Designing a nanobody against a HigA family antidote protein

The chosen site on this HigA family addiction module antidote protein, from an unclassified Novosphingobium, posed a problem of mixed chemistry. Its helices and loops placed aromatic and aliphatic side chains beside acidic ones, so a binder had to cover greasy surface without leaving polar groups buried and unpaired. All structures and binding effects here were model predictions, and experiments might show otherwise.

The target sequence was: MPVSGRRREPMIEPEISLALHPGDWFRTAIVEPYGVDLIELAHHLGFTREHLTALLHGVRPLDHVSAVRLEEAFGVSSEWLLRMQESFDLAQAGQRG

The starting nanobody sequence was: QVQLVESGGGLVQAGDSLTLSCAASGRTSSLRLMGWFRQHPGKEREFVASINLRVGLTYYADSVKGRFTISRDDVKNMVYLQMNSLKPEDTAVYYCAAARVFVPGYGASAYDYWGQGTQVTVSS

Structure prediction before any mutation:
């Protein structure tokens, strides 16, 4: 049974998710709630639509250039996004073990 | 260090159009998002529309999509809300809001600065 809806202060179940991919975070925190058009977003960020989709679903890493572009457009700290990517990469490396 | 002043509210009849304006002053270069909220009597403020000040992307609540249009004038530091096909349900105090960053919690808590509000009343 999925555990849904009844979150205490966000993230009471941190052990199920070792680390969040910054693209997945950006998709759920900004793209989806604000209804951001992906074709227009890809254009403004200088990505192909395929590249953006892969990033937002955690298939591709967020690189430094992309993090800076997101900060310039949305004000989200590029350094924070890059640290999130590093944490995700470390968690994935441990799981591959 | 940002002040927002709304104008353009008033009393109109159902089906009419009305344009709200929001003038931003102060340290506006740090702003990334400006938008409009409204508050019906006895209820919480609800999101209406917003615009990304850097790339021009716009966002609308489902209840106003197709009827309302948000736009900006960067030279004047103005944001506008064109409201067409007004309904009595659109009666509310409308607030201009601004943010330095897009953050989780896209509702009112995501905005750093607020105007005093302007009343829009739509009679049937």
């Amino acid at each position: 049974m999925p555990v849904s809806g009844r979150r205490r202060e966000p993230m009471i179940e941190p052990e199920i998710s070792l680390a969040l991919h910054p693209g997945d975070w950006f998709r759920t925190a900004i793209v989806e709630p604000y209804g951001v058009d992906l074709i227009e977003l890809a254009h403004h960020l200088g990505f192909t639509r395929e590249h953006l989709t892969a990033l937002l679903h955690g298939v591709r890493p967020l690189d430094h250039v992309s993090a800076v572009r997101l900060e310039e457009a949305f004000g989200v700290s590029s350094e924070w996004l890059l640290r999130m990517q590093e944490s995700f990469d470390l968690a994935q490396a441990g799981q591959r073990g | 260090q940002v002040q927002l002043v709304e104008s353009g509210g008033g009393l109109v009849q159902a089906g009419d159009s009305l344009t709200l304006s929001c003038a931003a002053s102060g340290r506006t270069s740090s702003l990334r998002l400006m938008g409009w909220f409204r508050q019906h009597p006895g209820k919480e403020r609800e999101f209406v529309a917003s615009i990304n000040l850097r790339v021009g992307l716009t966002y609308y609540a489902d209840s106003v999509k197709g009827r309302f249009t948000i736009s900006r004038d960067d030279v004047k530091n103005m944001v506008y809300l064109q409201m067409n096909s007004l309904k009595p349900e659109d009666t509310a105090v409308y607030y201009c809001a601004a943010a330095r960053v897009f953050v989780p919690g896209y509702g009112a808590s995501a905005y750093d600065y607020w105007g005093q509000g302007t009343q829009v009343t739509v009679s049937s």

Numbering ran sequentially along each chain, without an antibody scheme. Initially, binder R32 in CDR1 and N52 and R54 in CDR2 hydrogen-bonded to the target backbone at E72 and A73. The rest of the CDR2 contacts and those of CDR3 spread over target residues including I30, Y34, H44 and F74. Each variant was built on the current lead and compared with it.

With F102G in CDR3, the binder ended up with better predicted binding. The phenylalanine had rested against target I30, Y34 and F74. Glycine gave up that packing but kept the backbone hydrogen bond to F74 and added one to target Y34. The pose shifted, bringing binder V55 and L57 onto target F74, so removing the ring may have let the nanobody settle more closely. This variant became the current lead.

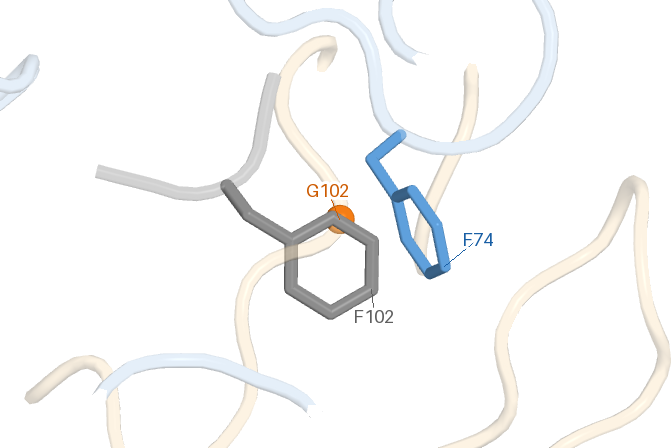
F102G near target F74, with the old binder laid onto the new pose, the old side chain gray, the new one orange and target residues blue. Each close-up shows one of several predicted models, with close polar atoms joined by dashes; the text counts only contacts that most of the models share.

The combined effect of V55I, V103I and A110E on predicted binding was positive. In CDR2, I55 kept valine's contacts with target H44 and F74 and added a backbone hydrogen bond to H44. In CDR3, I103 reached beyond target I30 to I12, Y34 and F74, while position 110 made no lasting contact before or after. The larger aliphatic groups plausibly filled the surface better, but the pose moved and no mutation was tested alone. All three were carried forward.

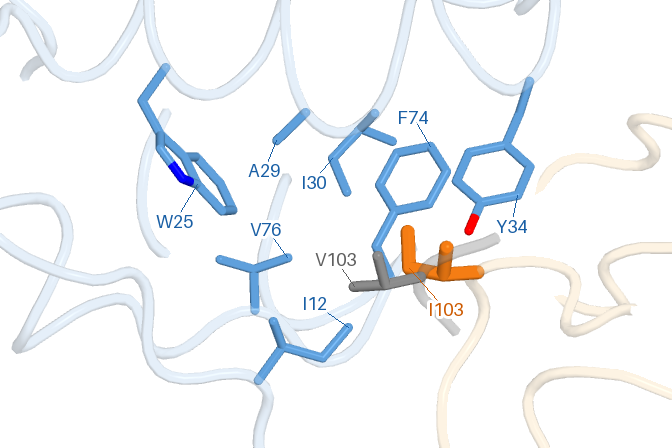
V103I among target I12, I30, Y34 and F74.

Once S30D, R32K and R100Q were made, the modelled interaction was severely undermined. K32 still lay against target F74 and G75 but lost arginine's hydrogen bonds to the backbone of E71 and E72. Binder R54 also lost its bond to target E72, and positions 30 and 100 gave up contacts with target E9 and P10, the former only slight. The missing hydrogen bonds were a likely cause, though the mutations could not be separated. The lead was unchanged.

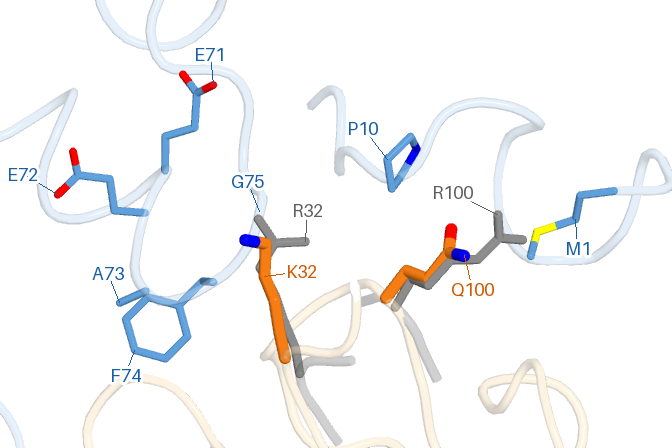
R32K and R100Q with target P10, E71, E72, F74 and G75.

R54L in CDR2 was predicted to leave the binder far less able to bind, and was dropped. Arginine had hydrogen-bonded to the backbone of target E72 and leaned on A73, whereas the variant had no reliable pose. Leucine's side chain cannot donate a hydrogen bond, which suggested that nonpolar contact was insufficient here.

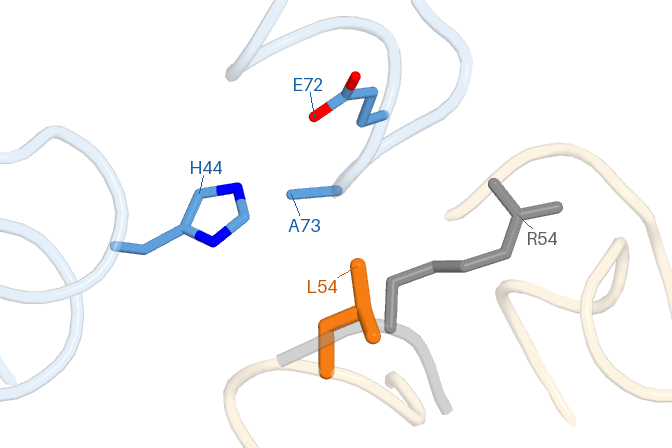
R54L near target H44, E72 and A73.

The modelled grip of the P104D variant loosened, so it was set aside. Like proline, aspartate at this CDR3 position touched target Y34. Despite new CDR2 contacts, binder R54 lost its hydrogen bond to target E72, and binder G102 lost its bond to target F74. Proline restricts the backbone and may have held the loop in a useful shape.

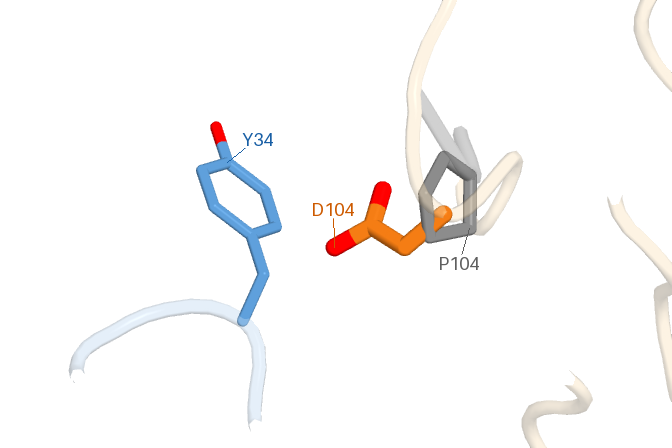
P104D beside target Y34, with the old binder laid onto the new pose.

L57M in CDR2 yielded a binder predicted to grip about as firmly as the current lead. Leucine had touched target E40, while methionine touched V36, D37 and E40 and made a backbone hydrogen bond to E40. The additional contacts brought no clear benefit, and leucine stayed.

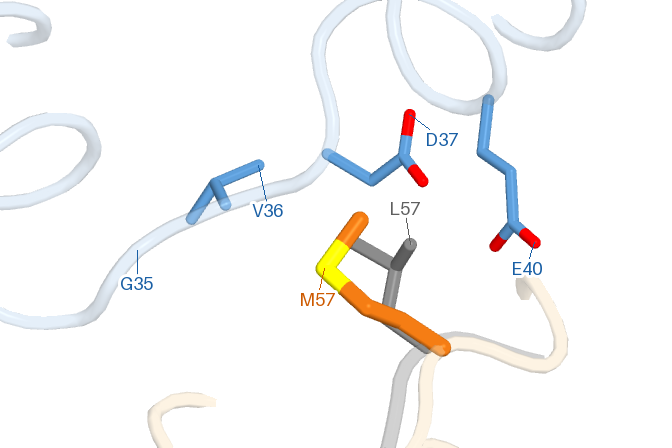
L57M beside target V36, D37 and E40.

With I55S, P104I and Y106E, predicted binding ended up far worse, and no dependable pose emerged. In the lead, I55 covered target H44 and F74, while P104 and Y106 met target Y34. Lost hydrophobic cover, a freer loop or the added charge could each have contributed. None was kept.

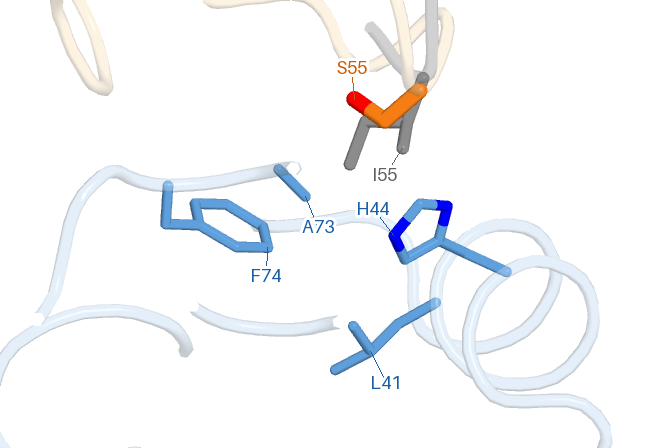
I55S near target L41, H44, A73 and F74.

The effect of R32L on predicted binding was strongly negative, and it was rejected. Arginine had combined hydrogen bonds to the backbone of target E71 and E72 with packing against F74 and G75. Leucine gave no trustworthy pose. Together with the earlier lysine variant, this pointed to a need for the guanidinium group, with its reach and spread of hydrogen bond donors.

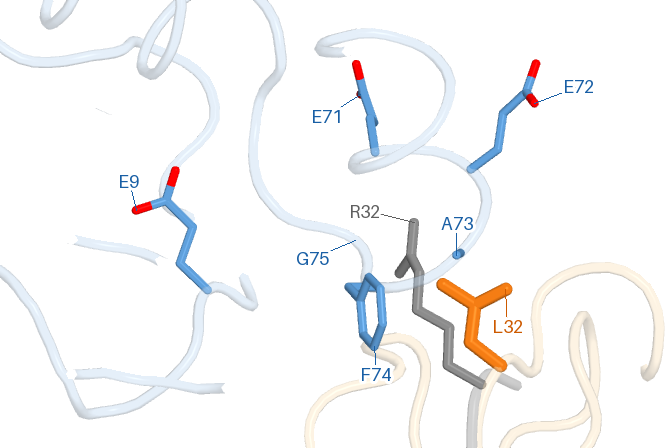
R32L near target E71, E72, F74 and G75.

Once Y106L was made in CDR3, the modelled interaction was strengthened, giving a new lead. Tyrosine had lain against target Y34, but leucine made no persistent contact. The pose shifted, and binder L57 also left target E40. These contacts did not explain the gain.

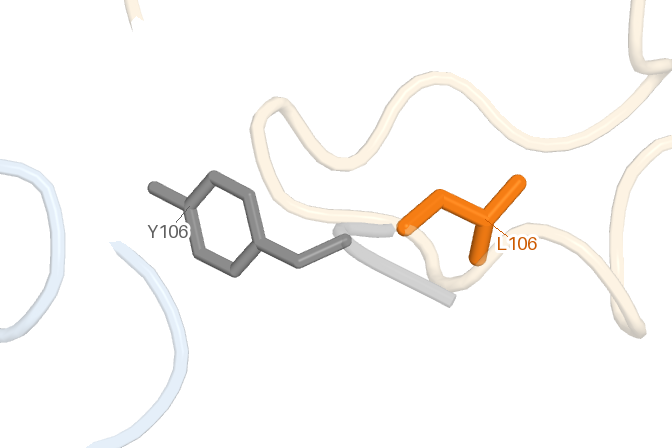
Y106L, with the old binder laid onto the new pose and no target residue close enough to draw.

T58M with R100E was predicted to leave the binder better able to bind, and both were carried forward. In CDR2, M58 grazed target Y34, where threonine had made no lasting contact. In CDR3, E100 brushed target F74 and G75, much as arginine had brushed G75. Such faint contacts neither explained the improvement nor showed which mutation mattered.

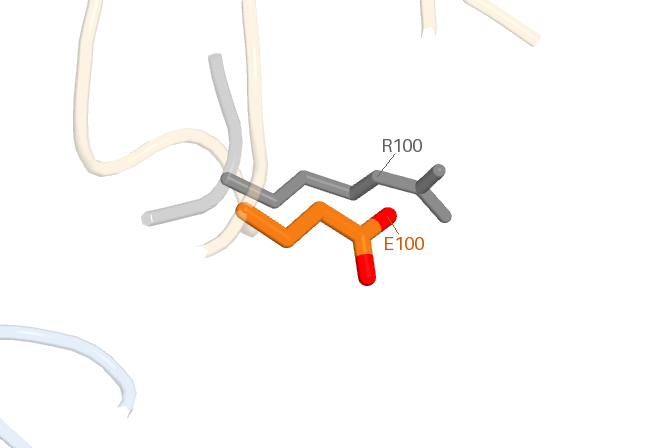
R100E, with no target residue close enough to draw.

The predicted grip of the P104M variant loosened sharply, leaving no credible pose, and proline was retained. By now binder P104 nestled against target I30, P33 and Y34. Since nonpolar methionine fared poorly, as aspartate had, proline's compact, rigid ring seemed to matter beyond its hydrophobicity.

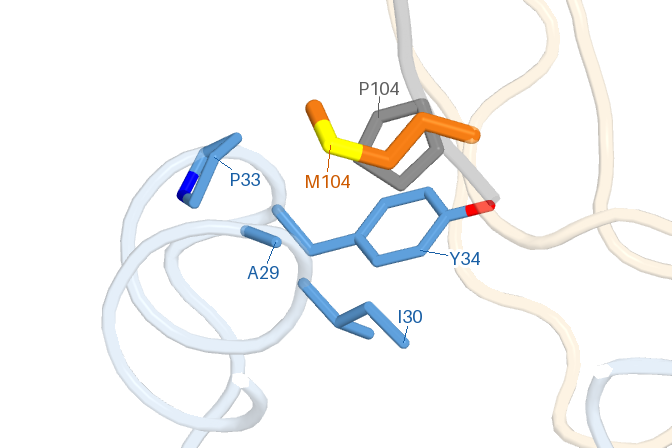
P104M near target I30, P33 and Y34, with the variant laid onto the earlier design's pose.

R32K, G102H and I103L yielded a binder predicted to grip far less firmly, with no reliable placement. The lead had used R32 to bond to target E72, G102 to bond to target Y34 and F74, and I103 to cover target I30 and F74. Histidine may have crowded the close backbone approach, but the other mutations confounded that reading. All were discarded.

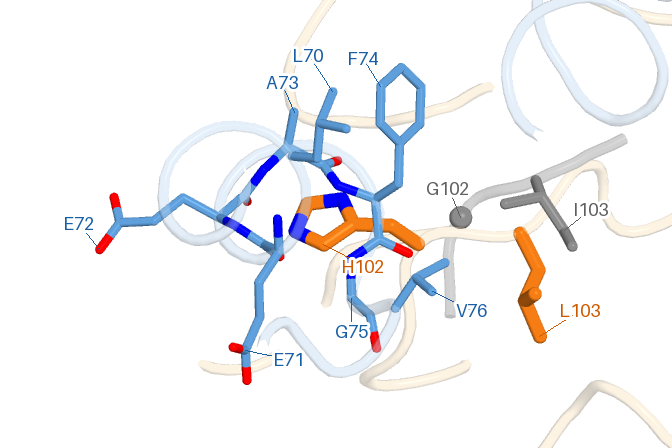
G102H and I103L near target A73, F74, G75 and V76, with the variant laid onto the earlier design's pose.

As for M58T, E100R and P104D, predicted binding ended up far worse, and the lead stood. This variant undid the helpful pair at the interface's edge and removed the proline that met target I30, P33 and Y34. Both steps had compared poorly before, although without a dependable pose their shares remained unknown.

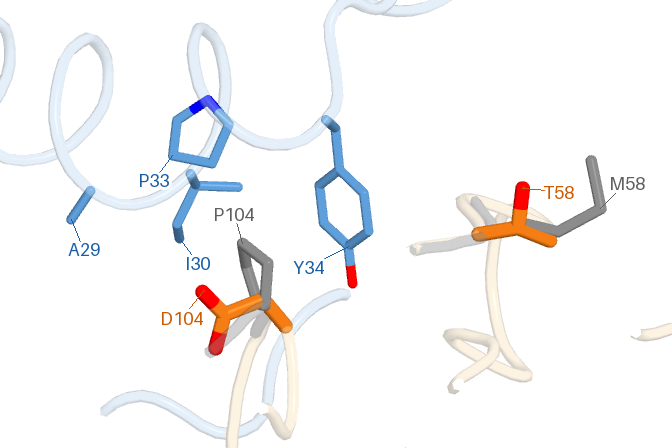
P104D and M58T with target I30, P33 and Y34, the variant laid onto the earlier design's pose.

The effect of R32T with R54Y on modelled binding was strongly negative, and neither was kept. Both arginines had hydrogen-bonded to the backbone of target E72, and without them no convincing pose appeared. Hydroxyl groups can donate hydrogen bonds, but probably could not reproduce arginine's geometry or positive charge.

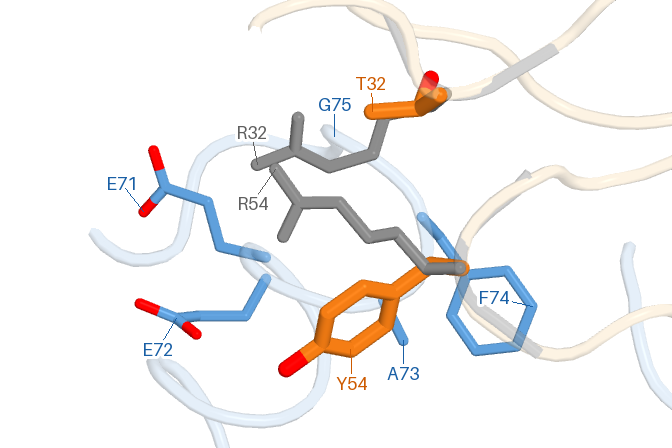
R54Y and R32T near target E72, A73 and F74, with the variant laid onto the earlier design's pose.

Once E100Y and G102N were made, the predicted interaction was badly undermined and the pose became uncertain. E100 had only skimmed target F74 and G75, whereas G102 bonded through its backbone to target Y34 and F74. A side chain at 102 may again have obstructed that approach, though tyrosine could also have contributed. The lead was retained.

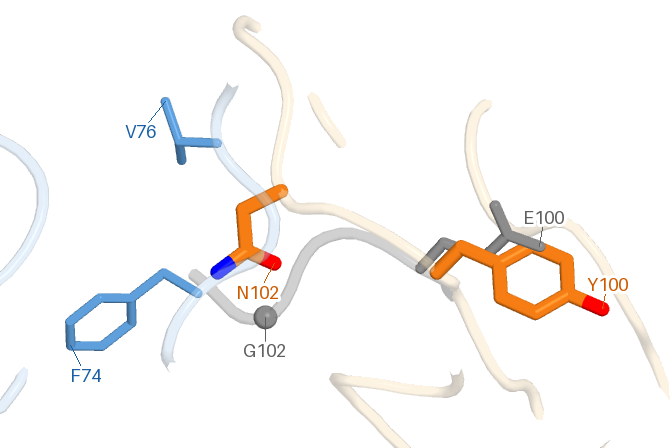
G102N and E100Y near target F74 and V76, with the variant laid onto the earlier design's pose.

L57D was predicted to leave the binder far less able to bind, and was rejected. Leucine had rested on target Y34 and V36. Aspartate kept the V36 contact and hydrogen-bonded to the backbone of target D37, but sat near that residue's negative charge. The pose shifted, and binder G102 lost its bond to target Y34. Repulsion was a plausible cause, consistent with the tolerance of neutral methionine.

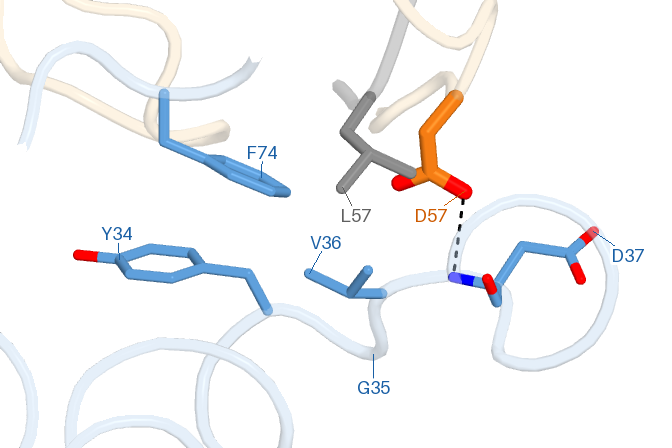
L57D near target Y34, V36 and D37.

The best design overall carried V55I, T58M, R100E, F102G, V103I, Y106L and A110E. It had a confidently modelled interface and far better predicted binding than the start.

Its sequence was: QVQLVESGGGLVQAGDSLTLSCAASGRTSSLRLMGWFRQHPGKEREFVASINLRIGLMYYADSVKGRFTISRDDVKNMVYLQMNSLKPEDTAVYYCAAAEVGIPGLGASEYDYWGQGTQVTVSS

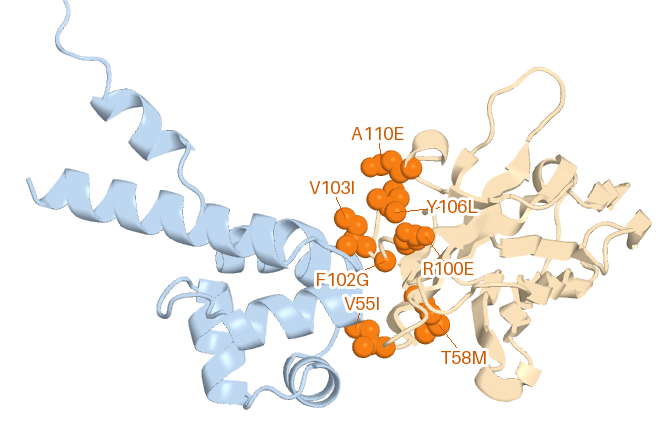
The final complex, with the target pale blue, the binder pale orange and side chains that differ from the start as orange spheres.

The predictions favored arginines at binder positions 32 and 54, bonding to the backbone of target E72, with binder N52 bonding to neighboring target A73. In CDR3 they favored glycine at 102 for a close backbone approach to target Y34 and F74, and proline at 104 against target I30, P33 and Y34. Binder I55 and I103 supplied aliphatic cover around target F74, while binder L57 and Y59 covered target Y34. Leucine at 106 and the M58 and E100 pair were also preferred, for unclear reasons. The changes to avoid, by these predictions, were replacing either arginine or the proline, adding bulk at 102, and placing a negative charge at 57 beside target D37.